The target is a STAS/SEC14 domain-containing protein from an Anaerolineales bacterium.

Target sequence: MKWELIHNTIDKILVVKTEGVLDLPSADRMRAEGWKVLKEHKYLRCLLDHSKADGISLSTLEIYDLPKRYKELNIPYNFRMAVVVPNTMQEDMAFFETVCRNNGYSVSVFFDHESALSWLKS

Starting nanobody, numbered sequentially along the chain: QVQLVESGGGLVQAGGSLRLSCAASGITVSSYFMAWYRQDPGKQRALVARITRRGRTDYDDSVKGRFTISRDNAKNTVHLQMNSLKPEDTAVYYCNAIRGSYGEDYWGQGTQVTVSS

Structure prediction before any mutation:
Amino acid sequence: MKWELIHNTIDKILVVKTEGVLDLPSADRMRAEGWKVLKEHKYLRCLLDHSKADGISLSTLEIYDLPKRYKELNIPYNFRMAVVVPNTMQEDMAFFETVCRNNGYSVSVFFDHESALSWLKS
Amino acid sequence: QVQLVESGGGLVQAGGSLRLSCAASGITVSSYFMAWYRQDPGKQRALVARITRRGRTDYDDSVKGRFTISRDNAKNTVHLQMNSLKPEDTAVYYCNAIRGSYGEDYWGQGTQVTVSS
């Protein structure tokens, strides 16, 4: 998996655009890099744009455990993340959304950038 | 096939002005959120200015009052007027168009702006 960090300096949102197959080692590196940048700029909002991703290689158990990685980084519960996904990833990302919310994290899944941005700004 | 082609970059002295243009083909600029981003040397791309489909404009605080984004629907172009340029405005400037679901996110190749002190 590859990613680029793009700053929406107007709304104080870090955009993370991904390509390729989402896998746990790359997700861990992306999360660490993204969180460092969010802290440096004091952003509390992220748009994770998977619209050009090719698929997911994370298991159901790996997705279930993702909130543990957020706790390890001390990500605050007032942090908000919108995730934009292609329809082919809908089921895995709906599960991810549920798992994150059950652990107190503000995560929402969308099928377009415009809806994701609107939610982050609300 | 969608293309965004930036022009108008170059070398300018501090206090000077440049006007960037983004010529679009394969899309209608009024149907997209149009934006200018810049990438400073060794840094990530950052939003500078945007114009919504309804024509509302927003700017990064560091350029407010100096930069103006505008849209010419008849020529299918977006512009960035950059006044009172500073050396810290030195960057590659990118035109961006975003709309709707799934990957309607188009970028130009970028144009270099260099501001000498």

All structures and binding changes here are computed predictions, and none comes from a laboratory measurement.

What happens if the nanobody changes from D to A at position 58? D58, in CDR2, rests against I10 in a loop of the target.

Prediction: The mutant scores below the starting design and has no reliable pose. Alanine is hydrophobic but short, and it may not reach I10 as aspartate does.

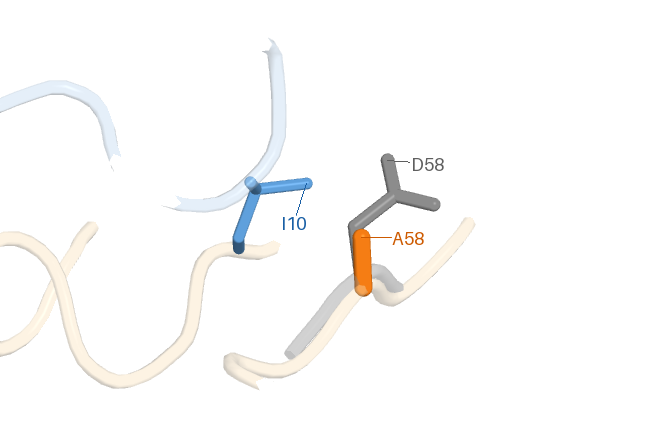
D to A at position 58 beside target I10, with the old side chain gray, the new one orange and target residues blue. Here and below, any dashes link polar atoms that lie close in one sampled model; the discussion ignores those that don't recur across predictions.

How does the nanobody fare with Y to D at position 59, G to H at position 100 and Y to F at position 102? Y59 in CDR2 grazes target I10. In CDR3, G100 brushes target D112, H113 and E114, while Y102 lies against target P86 and F111.

Prediction: This is a large predicted loss, with no convincing placement of the nanobody. The added charge, the bulkier residue at 100 or the missing hydroxyl at 102 could each be responsible.

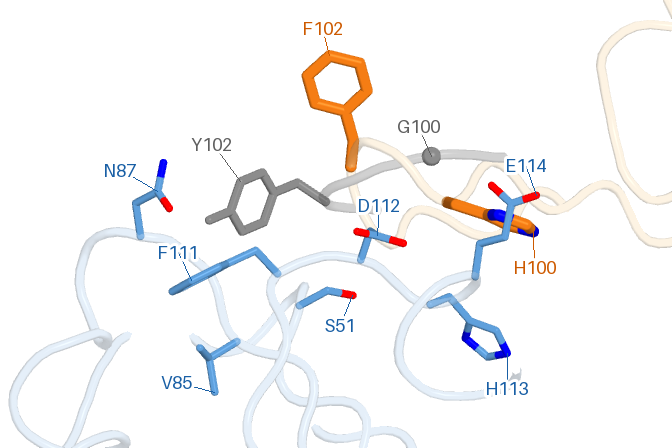
G to H at position 100 and Y to F at position 102, overlaid on the earlier pose near target F111 to E114.

What about S to F at position 31? S31, in CDR1, has no consistent contact with the target.

Prediction: The mutation is predicted to impair binding, and the pose becomes uncertain. The contacts do not explain why, and the starting design remains the best so far.

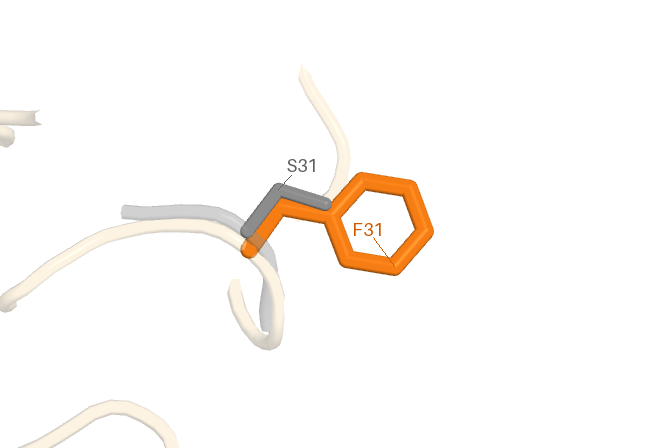
S to F at position 31, with no target residue close enough to draw.

What follows from Y to V at position 59, Y to N at position 102 and G to R at position 103? Y59 only skims target I10, Y102 leans on target P86 and F111, and G103 in CDR3 just reaches target S51 and K52.

Prediction: Predicted affinity is higher, and all three mutations carry forward in the new best design so far. V59 still skims I10, N102 has no lasting contact, and R103 lightly touches target S51 and P86. These contacts do not account for the gain or single out one mutation, but the aromatic ring at 102 appears dispensable.

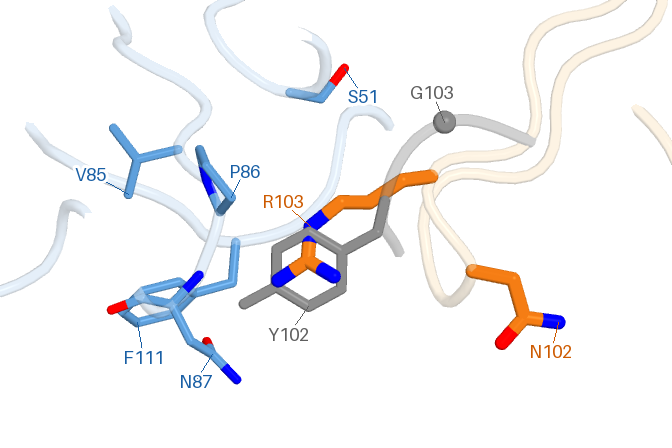
Y to N at position 102 and G to R at position 103 near target S51, P86 and F111, with the old binder overlaid on the new pose.

How does R to W at position 50 affect the complex? R50, in CDR2, lies along target I10 and forms a salt bridge with target D11, though it also sits near the like charge of target K121.

Prediction: The mutant is inferior by the score to the best design so far. The nanobody docks differently, with W50 against target L61 and Y64. Tryptophan cannot pair with D11, which probably helps hold the original pose.

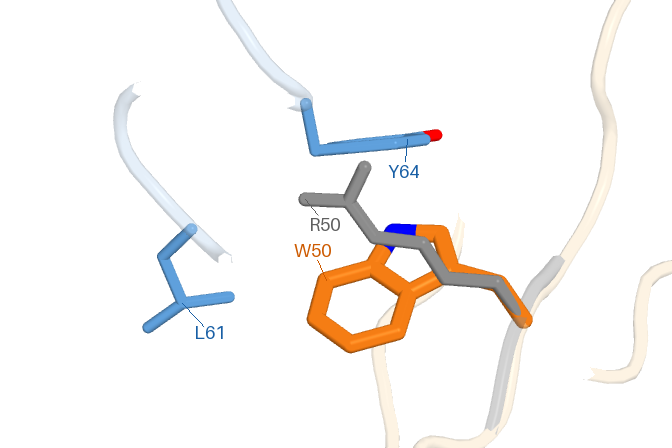
R to W at position 50 with target L61 and Y64, the old binder overlaid on the new pose.

What is the effect of R to K at position 53, D to E at position 58 and R to M at position 103? R53 in CDR2 forms a salt bridge with E114 on a target helix, D58 meets target I10, and R103 grazes target S51 and P86.

Prediction: The mutant scores far below the best design so far, and no pose can be trusted. Two of these swaps preserve charge, so reach and shape may matter at 53 or 58, but losing the arginine at 103 could also be the cause.

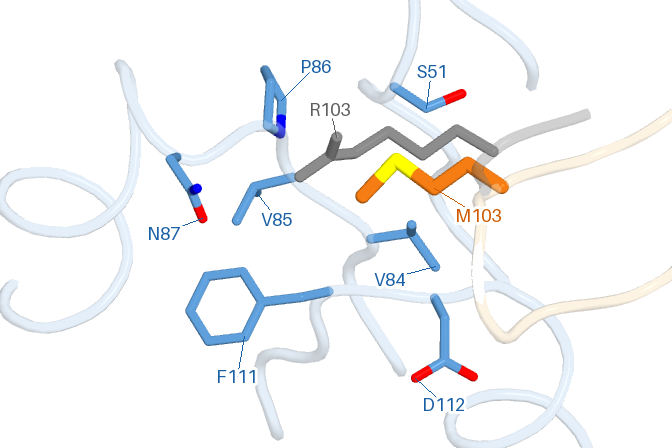
R to M at position 103 near target S51, P86 and F111.

What does R to L at position 50 do? Here again, R50 starts out against target I10, paired with target D11 and close to target K121.

Prediction: Predicted affinity is much lower, and the nanobody finds no dependable pose. Leucine could suit I10 and removes the like charge near K121, but like tryptophan it offers D11 nothing. Together, the two mutants suggest that the salt bridge outweighs the nearby repulsion.

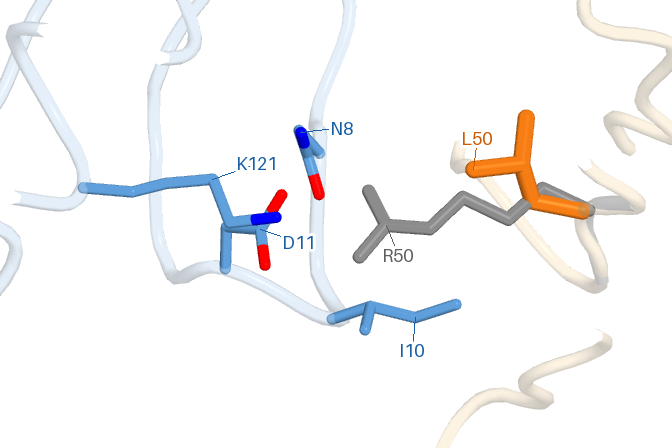
R to L at position 50, overlaid on the earlier pose near target N8, I10, D11 and K121.

How does CDR3 respond to I to R at position 98, G to S at position 100 and R to D at position 103? I98 sits against target H113, G100 skirts target F111 to E114, and R103 lightly touches target S51 and P86.

Prediction: The combination is predicted to impair binding severely, leaving the pose unresolved. It replaces a hydrophobic contact with a charge, gives 100 a side chain and reverses the charge at 103. Their effects cannot be separated.

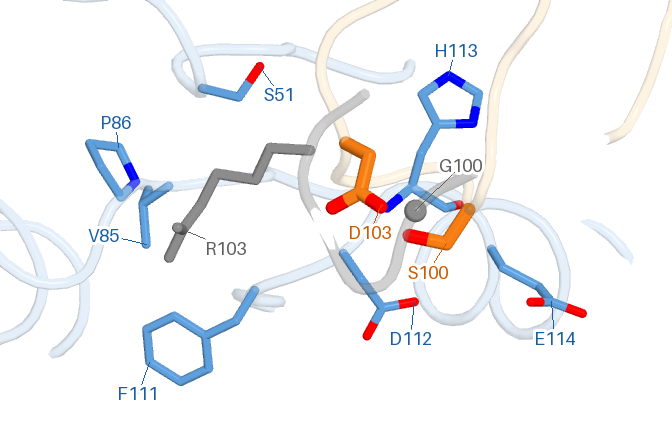
G to S at position 100 and R to D at position 103, overlaid on the earlier pose near target S51, P86 and F111 to E114.

What comes of N to G at position 102? N102, in CDR3, makes no stable contact with the target.

Prediction: The mutation is predicted to improve binding, and G102 joins the best design so far. It forms a backbone hydrogen bond with S51 in a target loop. Glycine permits backbone angles that other residues resist, which may let CDR3 settle against the target.

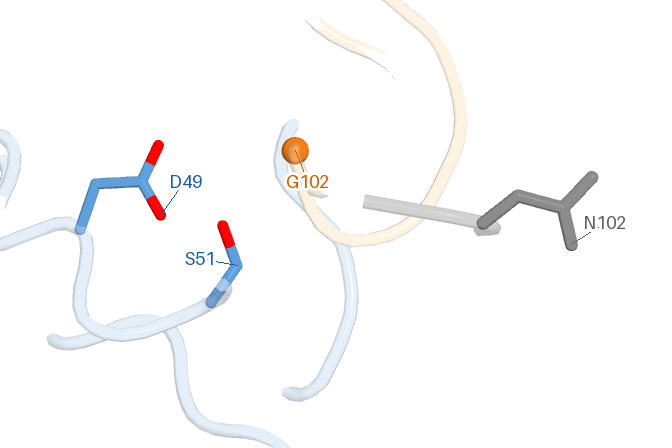
N to G at position 102 near target D49 and S51, with the old binder overlaid on the new pose.

And what of D to G at position 58, where the aspartate rests on target I10?

Prediction: The mutant is far inferior by the score and lacks a credible pose. Glycine leaves no side chain to meet I10 and may loosen the nanobody's backbone. With the alanine result, this suggests that position 58 needs a side chain large enough to make the contact.

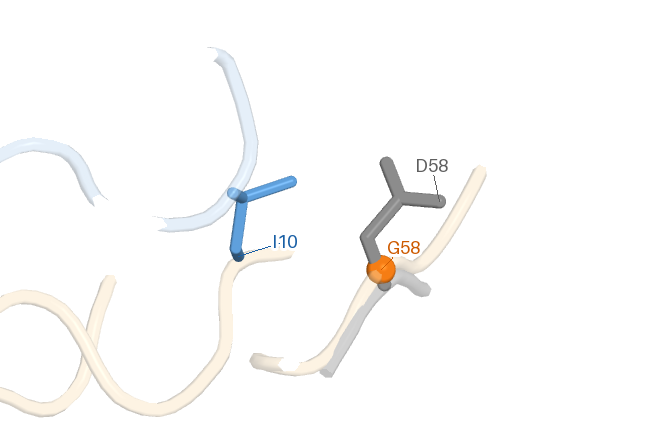
D to G at position 58 beside target I10.

What happens with G to Y at position 100? In the best design so far, G100 makes a backbone-to-backbone hydrogen bond with target H113.

Prediction: A large predicted loss follows, and the nanobody cannot be placed with confidence. With the two backbones so close, a side chain may crowd the helix or bend CDR3 away from it.

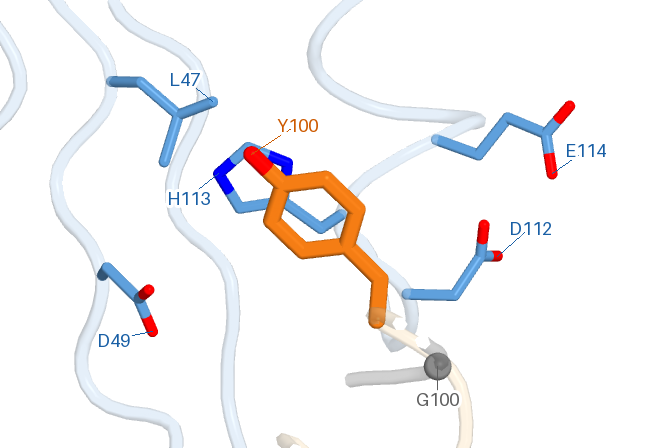
G to Y at position 100, overlaid on the earlier pose near target D112, H113 and E114.

How does G to H at position 100 fare alone, starting from that same backbone bond to target H113?

Prediction: It scores below the best design so far. H100 forms a hydrogen bond with target E114, but the backbone bond to H113 is gone. The new bond apparently makes up for only part of what glycine provides.

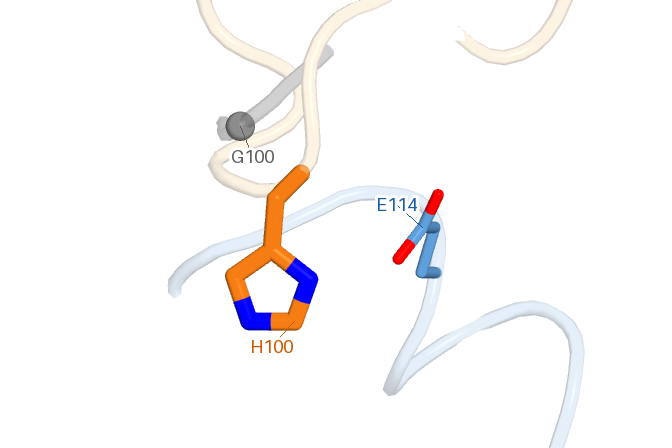
G to H at position 100 beside target E114.

What changes with F to N at position 33? F33, in CDR1, presses its ring against target E114.

Prediction: Predicted affinity is much higher, and the best design so far now includes N33. It forms a hydrogen bond with E114, and a polar amide probably suits that carboxylate better than a nonpolar ring does. The nanobody's D105 also no longer sits close to the like charge of target D49, which may contribute.

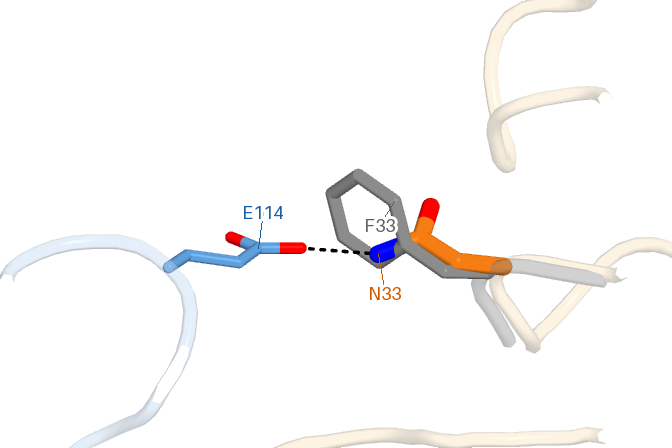
F to N at position 33 beside target E114.

What does G to N at position 100 bring? G100 still shares its backbone hydrogen bond with target H113.

Prediction: The mutant scores far below the best design so far. N100 holds no steady contact, although the neighboring S101 now rests on target D112. Asparagine is smaller than histidine or tyrosine, so bulk alone is an unlikely explanation. The loop probably depends on the close approach or backbone shape that glycine allows.

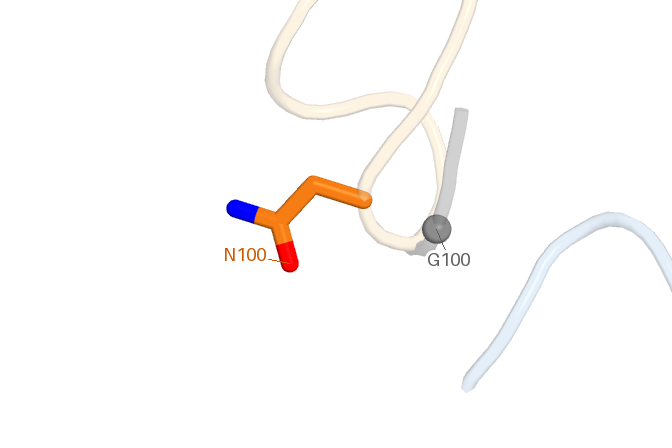
G to N at position 100, with no target residue close enough to draw.

How do R to K at position 53, V to I at position 59 and D to N at position 105 act together? R53 pairs with target E114, V59 grazes target I10, and D105 in CDR3 forms a salt bridge with K17 on a target strand.

Prediction: Together they give a large predicted loss. K53 has no persistent contact, N105 only brushes K17, and I59 still grazes I10. The nanobody also loses the N33 bond to target E114, the Q44 packing on target H7 and the G102 bond to target S51. Breaking two salt bridges may loosen the wider interface, though this mutant cannot divide the blame.

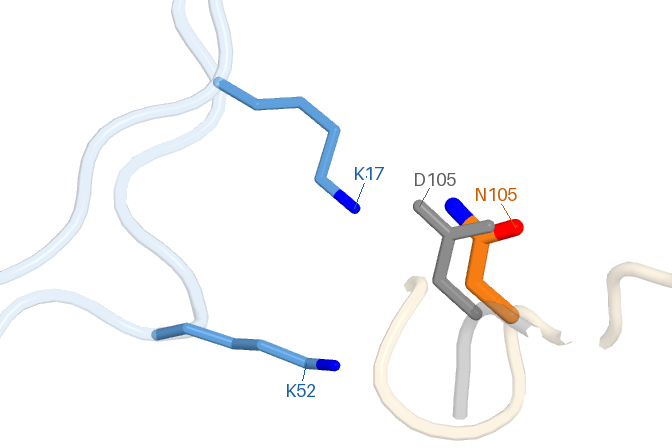
D to N at position 105 near target K17 and K52.

What does D to N at position 105 do by itself, given the aspartate's salt bridge with target K17?

Prediction: Predicted affinity is much lower. The nanobody takes a different pose, in which N105 rests on target T98 and forms a hydrogen bond with the target's N102. Asparagine keeps aspartate's shape without its charge, so the attraction to K17 probably anchors the original pose.

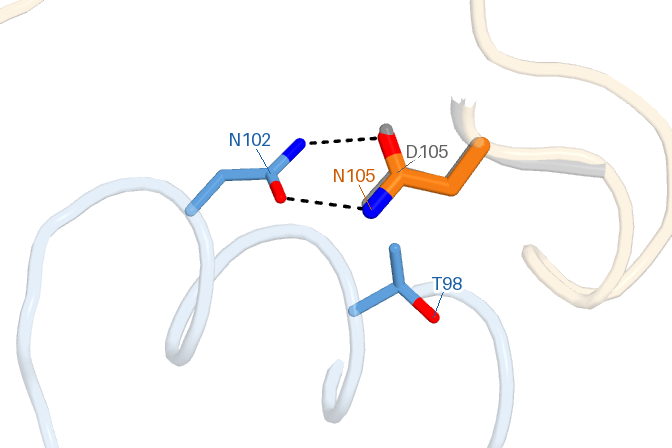
D to N at position 105 with target T98 and N102, the old binder overlaid on the new pose.

The best design overall carries F to N at position 33, Y to V at position 59, Y to G at position 102 and G to R at position 103. It scores far above the starting design, and its interface is predicted with confidence.

Final nanobody: QVQLVESGGGLVQAGGSLRLSCAASGITVSSYNMAWYRQDPGKQRALVARITRRGRTDVDDSVKGRFTISRDNAKNTVHLQMNSLKPEDTAVYYCNAIRGSGREDYWGQGTQVTVSS

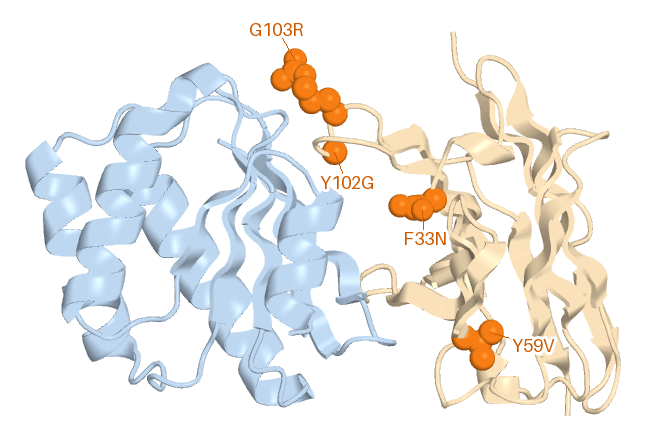
The final complex, with the target pale blue, the nanobody pale orange and side chains that differ from the start as orange spheres.

Against this target, the predictions favor a binder that lies along the strand and loop from E4 to D11. The nanobody's R45 and L47 make backbone bonds to target H7, R45 pairs with target E4, and Y37, Q44 and D60 add side-chain contacts. These framework positions were never mutated, so their value is inferred from contacts alone.

Around that strand, the predictions favor complementary charges: R50 for target D11, D105 for target K17 and, less certainly, R53 for target E114. They also favor aspartate at 58 against target I10 and a small polar asparagine at 33 facing E114. In CDR3, I98 rests on target H113, and glycines at 100 and 102 appear to let the backbone bond to H113 and to target S51, which S101 and R103 also engage.

The changes to avoid, by these predictions, are hydrophobic residues at 50, a neutral residue at 105, a smaller residue at 58, a side chain at 100 and phenylalanine at 31 or 33.